# Side-chain replacements in a minibinder against DksA

The target was the RNA polymerase-binding protein DksA from Oceanidesulfovibrio.

Target sequence: MEIDTIRQKLDERFRFVREEEDRLRALRAELQEKLMEPAERGQQEQELSQINSEIENLENESVKLREALARADAGSYGMCSSCGRNIESTRLDAIPWTELCIDCAQAQETGA

Starting binder sequence: QSAISKIIKKHEKQQRQLRKILDKLKKKLKGSKKGKRRLAIMVFKIRRKLQRMFQREIARAARQ

Here is the predicted structure of the unmutated complex.
């Protein structure tokens, strides 16, 4: 896959993630400003907790995508940072920001 | 196409379908602030569930 195509895919994903962050922040703000009846407050708190968790996930993904874009620009995208082998193309399709091949990623999960 | 590529394309299609449904419902709910808020919460929950399903499918395919 050529570098311009890789950069375009990463940028499209980055924009999507940023848009979802903004949408969820706006929803959170609306929920936080509205005082609910006591019977509804438990549901509101659960919804806010779920929204906050997803915003955090999207923020982390956004940072990782920005770093992946930097690696693409530097010519190091797609190289495993642990073993130096090329990362499997199917893995990069699923996790575009990954710095580890399948084997090294599994080793970290079990070796922790 | 690999199994992982098919899973990604399926997930992207589901996201597009959800976006289309949301746009239609938002237009019908124009002028109902409470209705729009409830719709946004419902869409958030559906997207979250789809994302978790997607991650499970990818993890399963990566093990094979």
């Amino acid at each position: 896959m050529e570098i311009d195509t890789i950069r375009q895919k990463l940028d499209e994903r980055f924009r999507f993630v940023r848009e979802e962050e903004d949408r969820l922040r706006a929803l959170r703000a609306e929920l936080q400003e509205k005082l609910m009846e006591p019977a509804e407050r438990g549901q509101q708190e659960q919804e806010l907790s779920q929204i906050n968790s997803e915003i955090e996930n999207l923020e982390n993904e956004s940072v990782k995508l920005r770093e992946a874009l930097a690696r693409a620009d530097a010519g190091s995208y797609g190289m495993c940072s642990s073993c130096g082998r090329n990362i499997e193309s199917t893995r990069l399709d699923a996790i575009p920001w990954t710095e580890l091949c399948i084997d090294c990623a599994q080793a970290q999960e079990t070796g922790a | 196409q690999s199994a992982i590529s098919k899973i990604i394309k399926k997930h992207e299609k589901q996201q597009r379908q959800l976006r289309k449904i949301l746009d239609k419902l938002k237009k019908k709910l124009k002028g109902s602030k409470k209705g729009k808020r409830r719709l946004a919460i419902m869409v958030f929950k559906i997207r979250r569930k789809l994302q978790r399903m997607f991650q499970r499918e990818i993890a399963r395919a990566a093990r094979q």

All structures and effects on binding were computed rather than measured, and they may be mistaken.

Trial 1. Threonine in place of the binder's Lys10 left computed binding about the same, and the starting design remained the baseline. Neither side chain at this first-helix position made lasting contact with the target, so removing the charge probably cost the interface little.

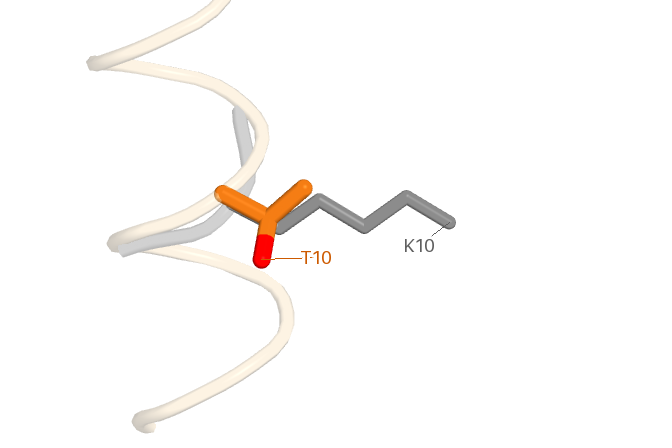
Threonine in place of Lys10, with the old binder overlaid on the new pose and no target residue near enough to draw; close-ups show old side chains in gray, new ones in orange and target residues in blue. Each close-up shows one of several predicted models, with close polar atoms joined by dashes; a bond that most other predictions lack is treated as absent in the text.

Trial 2. With isoleucine in place of Leu50, the modelled interaction was essentially unchanged, and the replacement was not kept. Both isomers stayed clear of the target at this position in the binder's second helix.

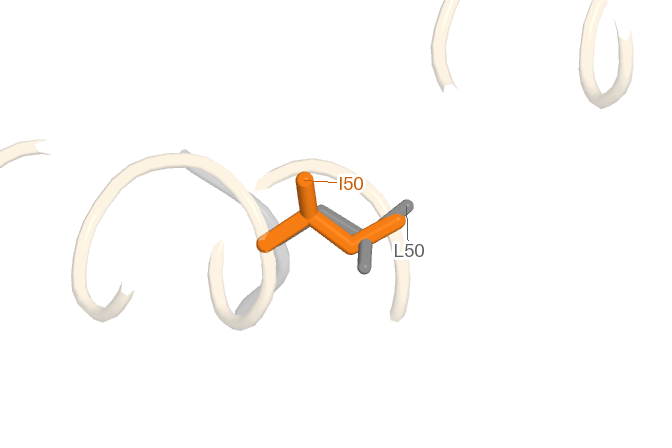
Isoleucine in place of Leu50, with no target residue close enough to show.

Trial 3. Serine in place of Arg48 had a negative predicted effect and was discarded. The arginine, in the second helix, had rested against the target's Gln50, whereas the variant could not be placed reliably on the target. Serine was probably too short to supply that contact.

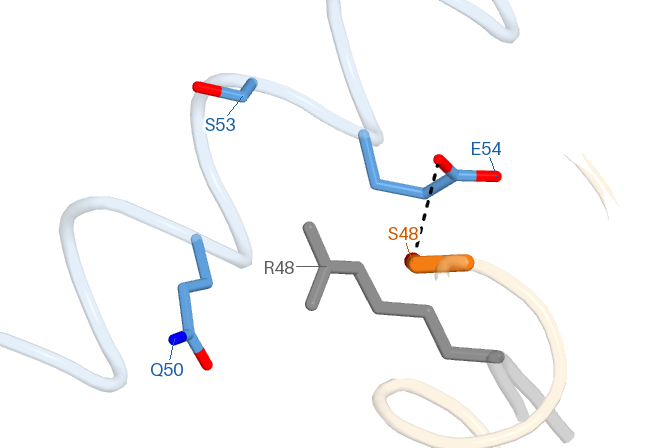
Serine in place of Arg48, with the target's Gln50, Ser53 and Glu54.

Trial 4. Lysine in place of Arg47 made no appreciable difference to computed binding, so the baseline stood. Like arginine, lysine at this second-helix position formed a salt bridge with the target's Glu20 while lying near the like-charged Arg23. Either long, positive side chain appeared to serve.

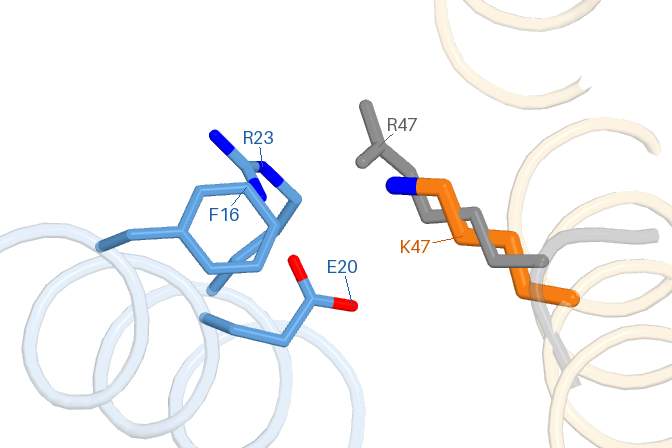
Lysine in place of Arg47, with the target's Phe16, Glu20 and Arg23.

Trial 5. Lysine in place of Ala40, together with tyrosine in place of Phe44, weakened the modelled interaction, and neither was retained. In the second helix, Ala40 had touched the target's Leu27, and Phe44 had nestled among its Leu24, Gln50, Ile51 and Glu54. The variant had no dependable binding pose. Both replacements brought polar groups toward hydrophobic side chains, but this trial could not separate their effects.

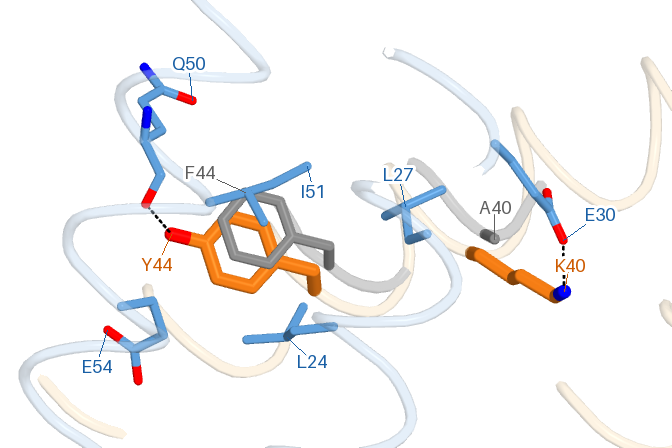
Lysine in place of Ala40 and tyrosine in place of Phe44, with target residues including Leu24, Leu27, Ile51 and Glu54.

Trial 6. Computed binding went down with tyrosine in place of Ile41, and the baseline was unchanged. The isoleucine, also in the second helix, had lain against the target's Leu27 and Glu47. With tyrosine the arrangement of the complex became uncertain, possibly because the large ring did not fit a space suited to a compact branched side chain.

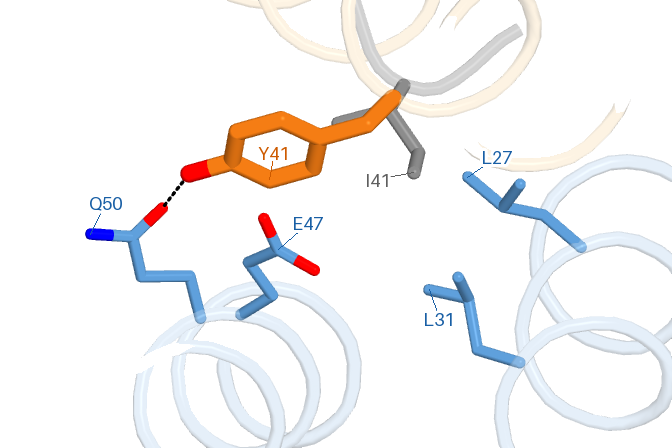
Tyrosine in place of Ile41, with the target's Leu27, Leu31, Glu47 and Gln50.

Trial 7. The predicted effect of threonine in place of Ser2 was neutral, and serine was retained. Located in the binder's N-terminal loop, it had only grazed the target's Thr90. Threonine made no persistent contact, so little was lost or gained.

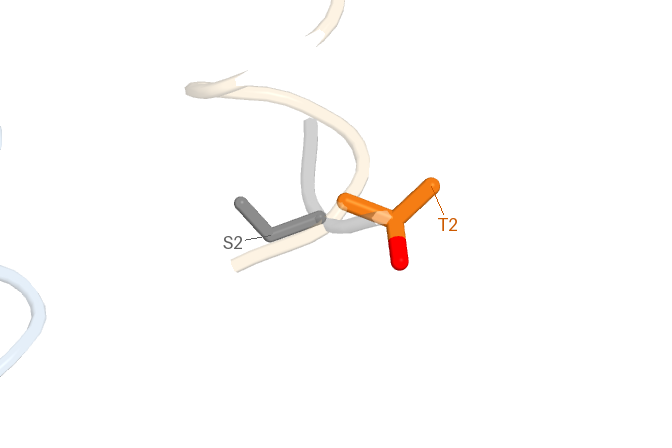
Threonine in place of Ser2, with the old binder overlaid on the new pose and no target residue within drawing range.

Trial 8. Tyrosine in place of Arg19 made the modelled interaction much stronger, and this variant became the baseline. The arginine, in the first helix, had found no stable partner. Tyrosine hydrogen-bonded to the target's Glu20 and lay against both Glu20 and Arg23. A neutral ring with a hydroxyl plausibly suited this mixed-charge patch, since it could bond to the acid without repelling the arginine.

The binder also shifted on the target. Its Glu12 gained a salt bridge with the target's Arg13, and its Glu12 and Gln15 met the target's Phe16. In the second helix, Ile41 no longer touched the target's Leu27, Lys45 no longer rested on its Glu47, and Arg47 moved away from its like-charged Arg23. The gain probably reflected this wider rearrangement as well as the tyrosine's own contacts.

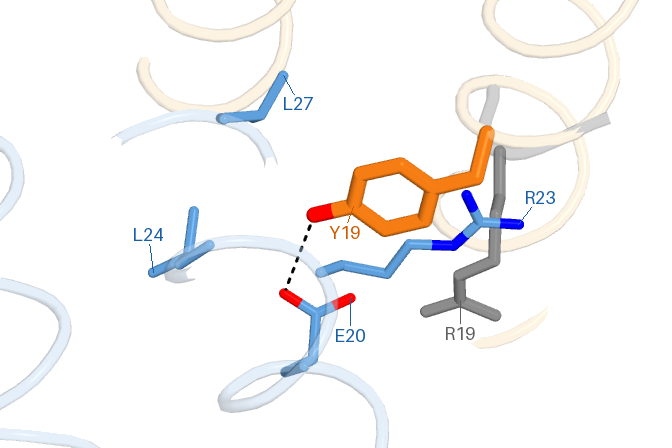
Tyrosine in place of Arg19, with the old binder overlaid on the new pose and the target's Glu20, Arg23, Leu24 and Leu27 shown.

Trial 9. When threonine in place of Glu12 was combined with tyrosine in place of Lys26, computed binding fell sharply, and the pair was dropped. Glu12 had formed a salt bridge with the target's Arg13 and touched its Phe16, while Lys26 had paired with its Glu30. No trustworthy pose emerged for the variant. Losing charge pairing at well-separated points on the first helix may have unsettled it, although neither replacement was tested alone.

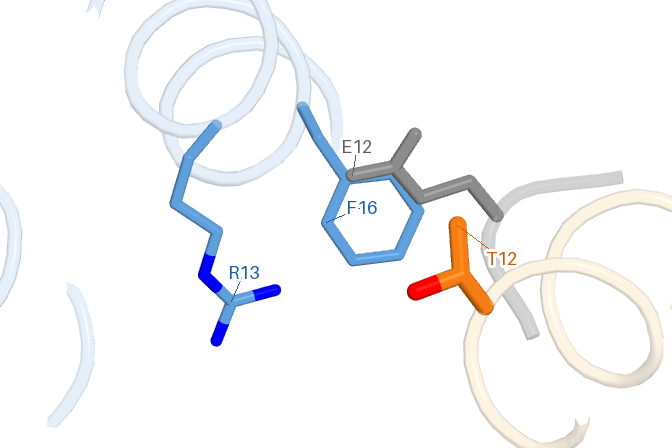
Threonine in place of Glu12, with the target's Arg13 and Phe16.

Trial 10. Tyrosine in place of Phe44, this time alone, had a negative predicted effect and was not adopted. The ring still touched the target's Leu24, Ile51 and Glu54, and it gained a hydrogen bond to Glu54. However, it lost contact with Gln50, and the binder's Ile41 parted from the target's Glu47. The hydroxyl seems to have disturbed a close fit by more than its hydrogen bond could repay.

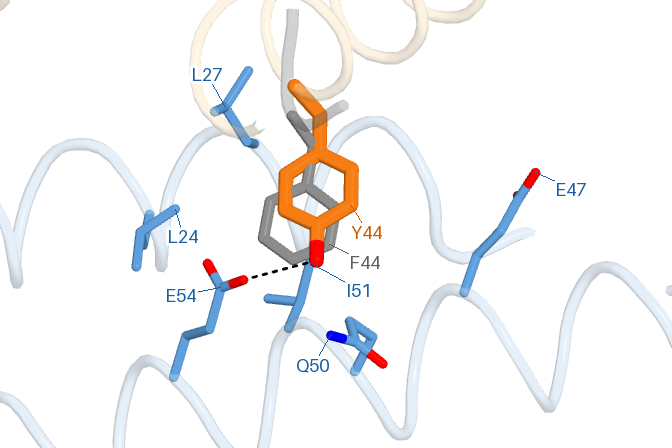
Tyrosine in place of Phe44, with target residues including Leu24, Gln50, Ile51 and Glu54.

Trial 11. Glutamine in place of Glu12 and histidine in place of Arg16 left the modelled interaction about as strong as before, and neither was carried forward. Gln12 kept the contact with the target's Phe16 but not the salt bridge with Arg13. His16 lost the arginine's contact with Phe16 and its salt bridge with Glu19, and the binder's Tyr19 no longer hydrogen-bonded to the target's Glu20. The contacts did not explain this tolerance, but it suggested that these polar links were dispensable here.

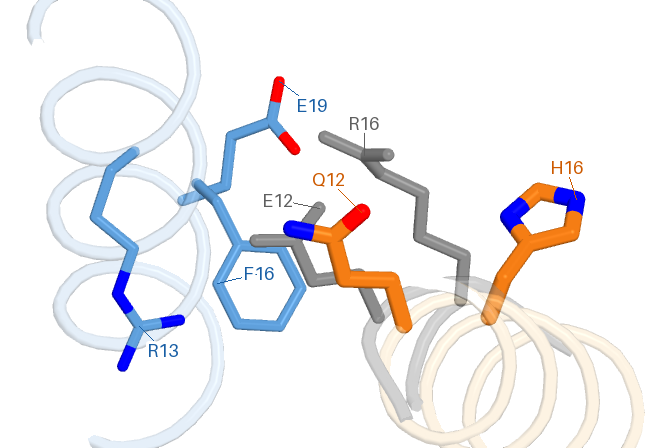
Glutamine in place of Glu12 and histidine in place of Arg16, with the target's Arg13, Phe16 and Glu19.

Trial 12. Alanine in place of Arg47 lowered computed binding, so arginine stayed. In the shifted pose it had formed salt bridges with the target's Glu20 and Glu54 and leaned on Leu24, none of which alanine reached. The binder's Tyr19 also lost its hold on Glu20, and its Asp23 lost a salt bridge with the target's Arg23. New contacts from the binder's Lys34 to the target's Glu40, and from Phe44 to the target's Leu27, evidently did not compensate.

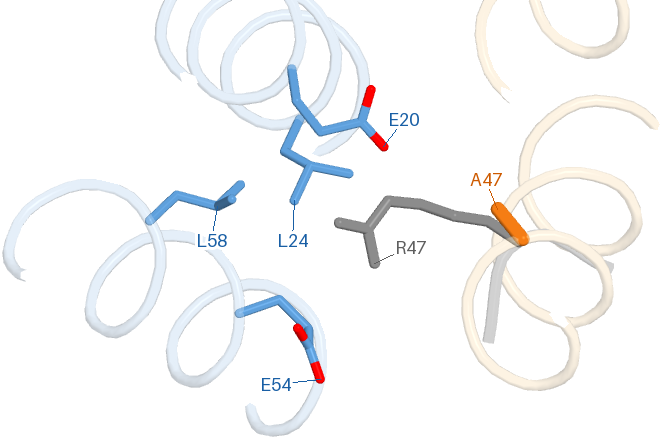
Alanine in place of Arg47, with the target's Glu20, Leu24, Glu54 and Leu58.

Trial 13. The modelled interaction became far weaker with histidine in place of Lys26 and serine in place of Phe44, and both were set aside. The variant, which could not be positioned with confidence, lacked both the lysine that had paired with the target's Glu30 and the ring that had sat by its Leu24 and Ile51. Serine could hardly cover that hydrophobic surface, but the loss could not be assigned to either replacement alone.

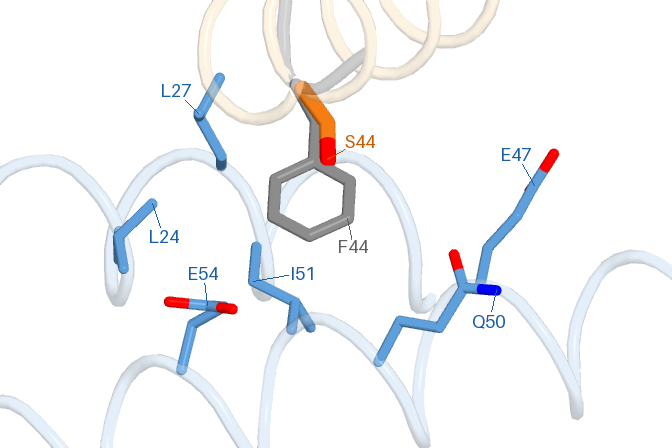
Serine in place of Phe44, with the variant overlaid on the earlier pose and target residues including Leu24, Gln50, Ile51 and Glu54.

Trial 14. Phenylalanine in place of Leu22 and histidine in place of Arg37 had a neutral predicted effect, leaving the baseline as it was. In the first helix, Phe22 settled against the target's Leu27, which leucine had only brushed. In the second, His37 kept the arginine's contacts with the target's Leu35 and Gln44 but exchanged a hydrogen bond to the Leu31 backbone for packing against that residue. The binder's Ala40 also reached Leu31. The added packing may simply have offset the lost bond.

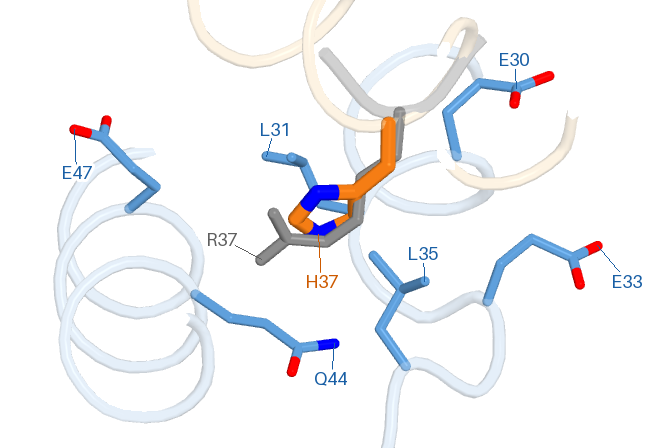
Histidine in place of Arg37, with target residues including Leu31, Leu35 and Gln44.

Trial 15. With methionine in place of Arg47, computed binding went down, and the replacement was discarded. Methionine preserved the contact with the target's Leu24 but could not form the salt bridges with Glu20 and Glu54. Since lysine had been tolerated in the earlier pose and alanine had not been in this one, the position appeared to need positive charge and not merely length.

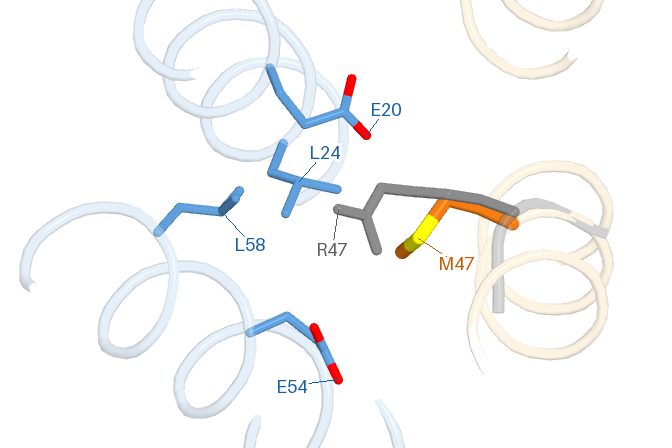
Methionine in place of Arg47, with the target's Glu20, Leu24, Glu54 and Leu58.

Trial 16. Glutamate in place of Asp23, along with tyrosine in place of Lys36, scarcely altered the modelled interaction, and neither was kept. The longer acid in the first helix lost the salt bridge with the target's Arg23, while Tyr36 in the second lay against the target's Glu30, which lysine had only skimmed. The binder's Tyr19 traded packing against Glu20 for contact with the target's Leu27, and its Arg16 approached the like-charged Arg23. These gains and losses may have cancelled.

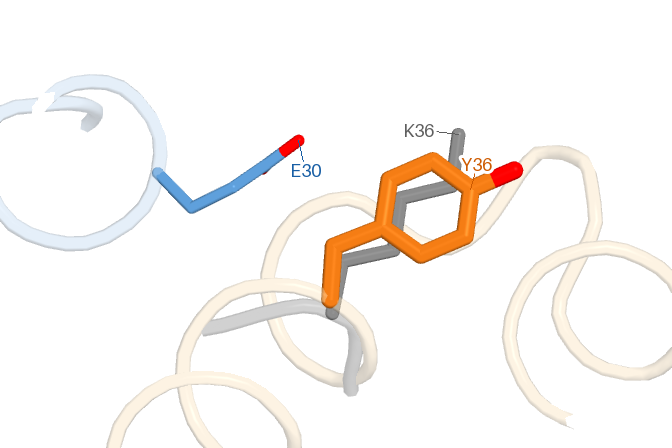
Tyrosine in place of Lys36, with the target's Glu30.

Trial 17. Aspartate in place of Ser5 and tyrosine in place of Ile8 had a positive predicted effect, and both entered the baseline. The original residues, early in the first helix, had made only glancing contacts. Asp5 formed a salt bridge with the target's Lys9, although it also lay near the like-charged Asp93. Tyr8 rested against the target's Arg13 and hydrogen-bonded to the backbone of Ala94, which the binder's Ile58 now touched too. The pair probably anchored this end of the binder, but their separate contributions were not resolved.

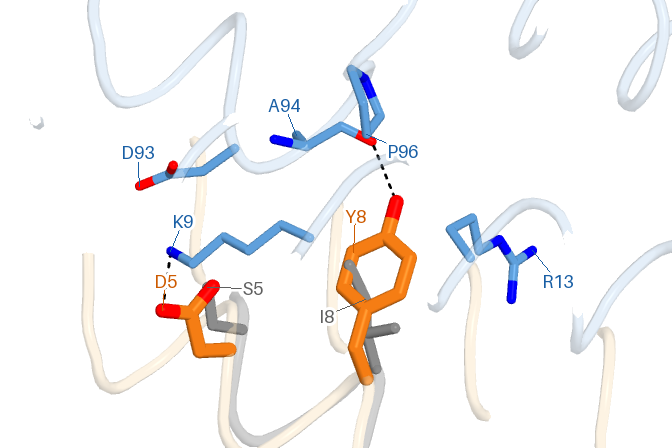
Aspartate in place of Ser5 and tyrosine in place of Ile8, with the target's Lys9, Arg13, Asp93, Ala94 and Pro96.

Trial 18. Computed binding went up with alanine in place of Ile4, giving a new baseline. Despite its smaller size, alanine kept the isoleucine's contacts with the target's Asp93 and Ala94. The binder's Ser2 gained contact with Asp93 and its Tyr8 with Ala94, while the distant Lys33 met the target's Glu33. Removing bulk may have let the start of the first helix sit closer to the target.

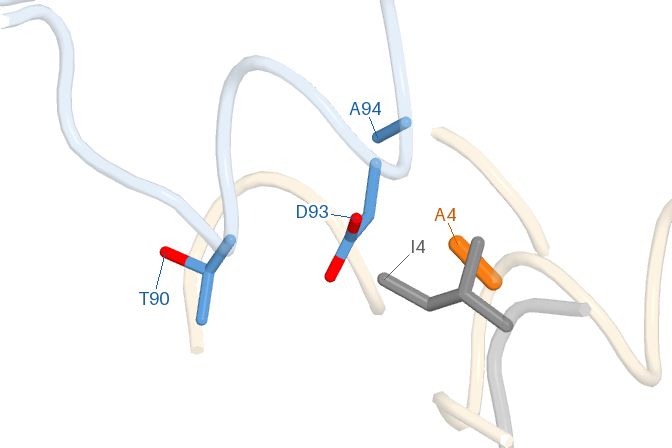
Alanine in place of Ile4, with the target's Thr90, Asp93 and Ala94.

Trial 19. Histidine in place of Tyr8 left the modelled interaction about level, so tyrosine was retained. Histidine preserved the contact with the target's Arg13 and the hydrogen bond to the Ala94 backbone, though it no longer packed against Ala94. The binder's Glu12 lost its salt bridge with Arg13, while its His11, Arg37 and Ala62 gained contacts with the target's Phe16, Gln44 and Ile95, respectively. Either ring, each able to donate a hydrogen bond, seemed adequate.

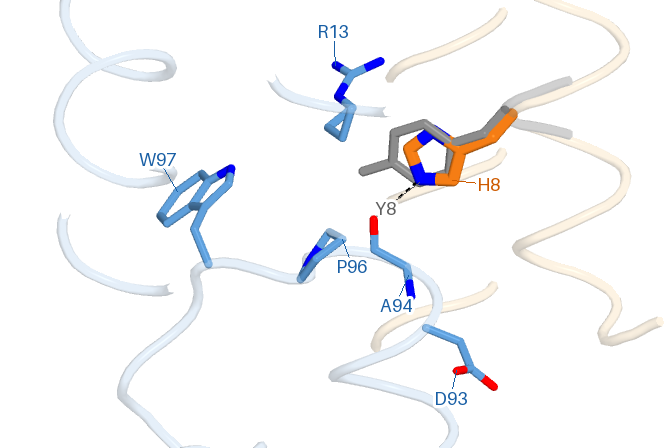
Histidine in place of Tyr8, with the target's Arg13, Asp93, Ala94, Pro96 and Trp97.

The best design was the baseline from trial 18, carrying alanine in place of Ile4, aspartate in place of Ser5, and tyrosine in place of both Ile8 and Arg19. Its interface was modelled with confidence, and its computed binding was far stronger than that of the starting design.

Final binder sequence: QSAADKIYKKHEKQQRQLYKILDKLKKKLKGSKKGKRRLAIMVFKIRRKLQRMFQREIARAARQ

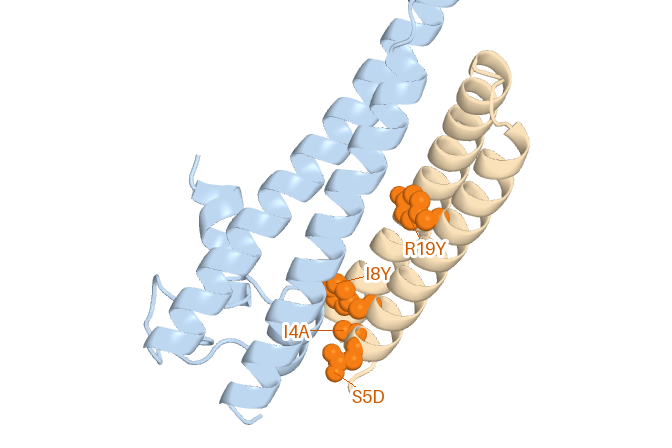
The final complex, with the target in pale blue, the binder in pale orange and the side chains that differ from the start as orange spheres.

Overall, the predictions favored a binder that engaged this target with both helices. On the second helix, they favored Phe44 beside the target's Leu24 and Ile51, a compact hydrophobic residue at position 41, a long positive side chain at position 47 for the target's Glu20 and Glu54, and Arg48 against its Gln50. On the first, they favored tyrosine at position 19, across the target's Glu20 and Arg23, and a small residue at position 4, by its Asp93 and Ala94. An acid at position 5, facing the target's Lys9, was favored jointly with a hydrogen-bonding ring at position 8, between its Arg13 and Ala94. Lys26, paired with the target's Glu30, seemed prudent to keep, although it was only ever replaced alongside another residue.

The predictions argued against tyrosine at binder positions 41 and 44, an uncharged residue at 47 and shortening Arg48 to serine. Conservative changes at positions without firm target contact brought no computed benefit.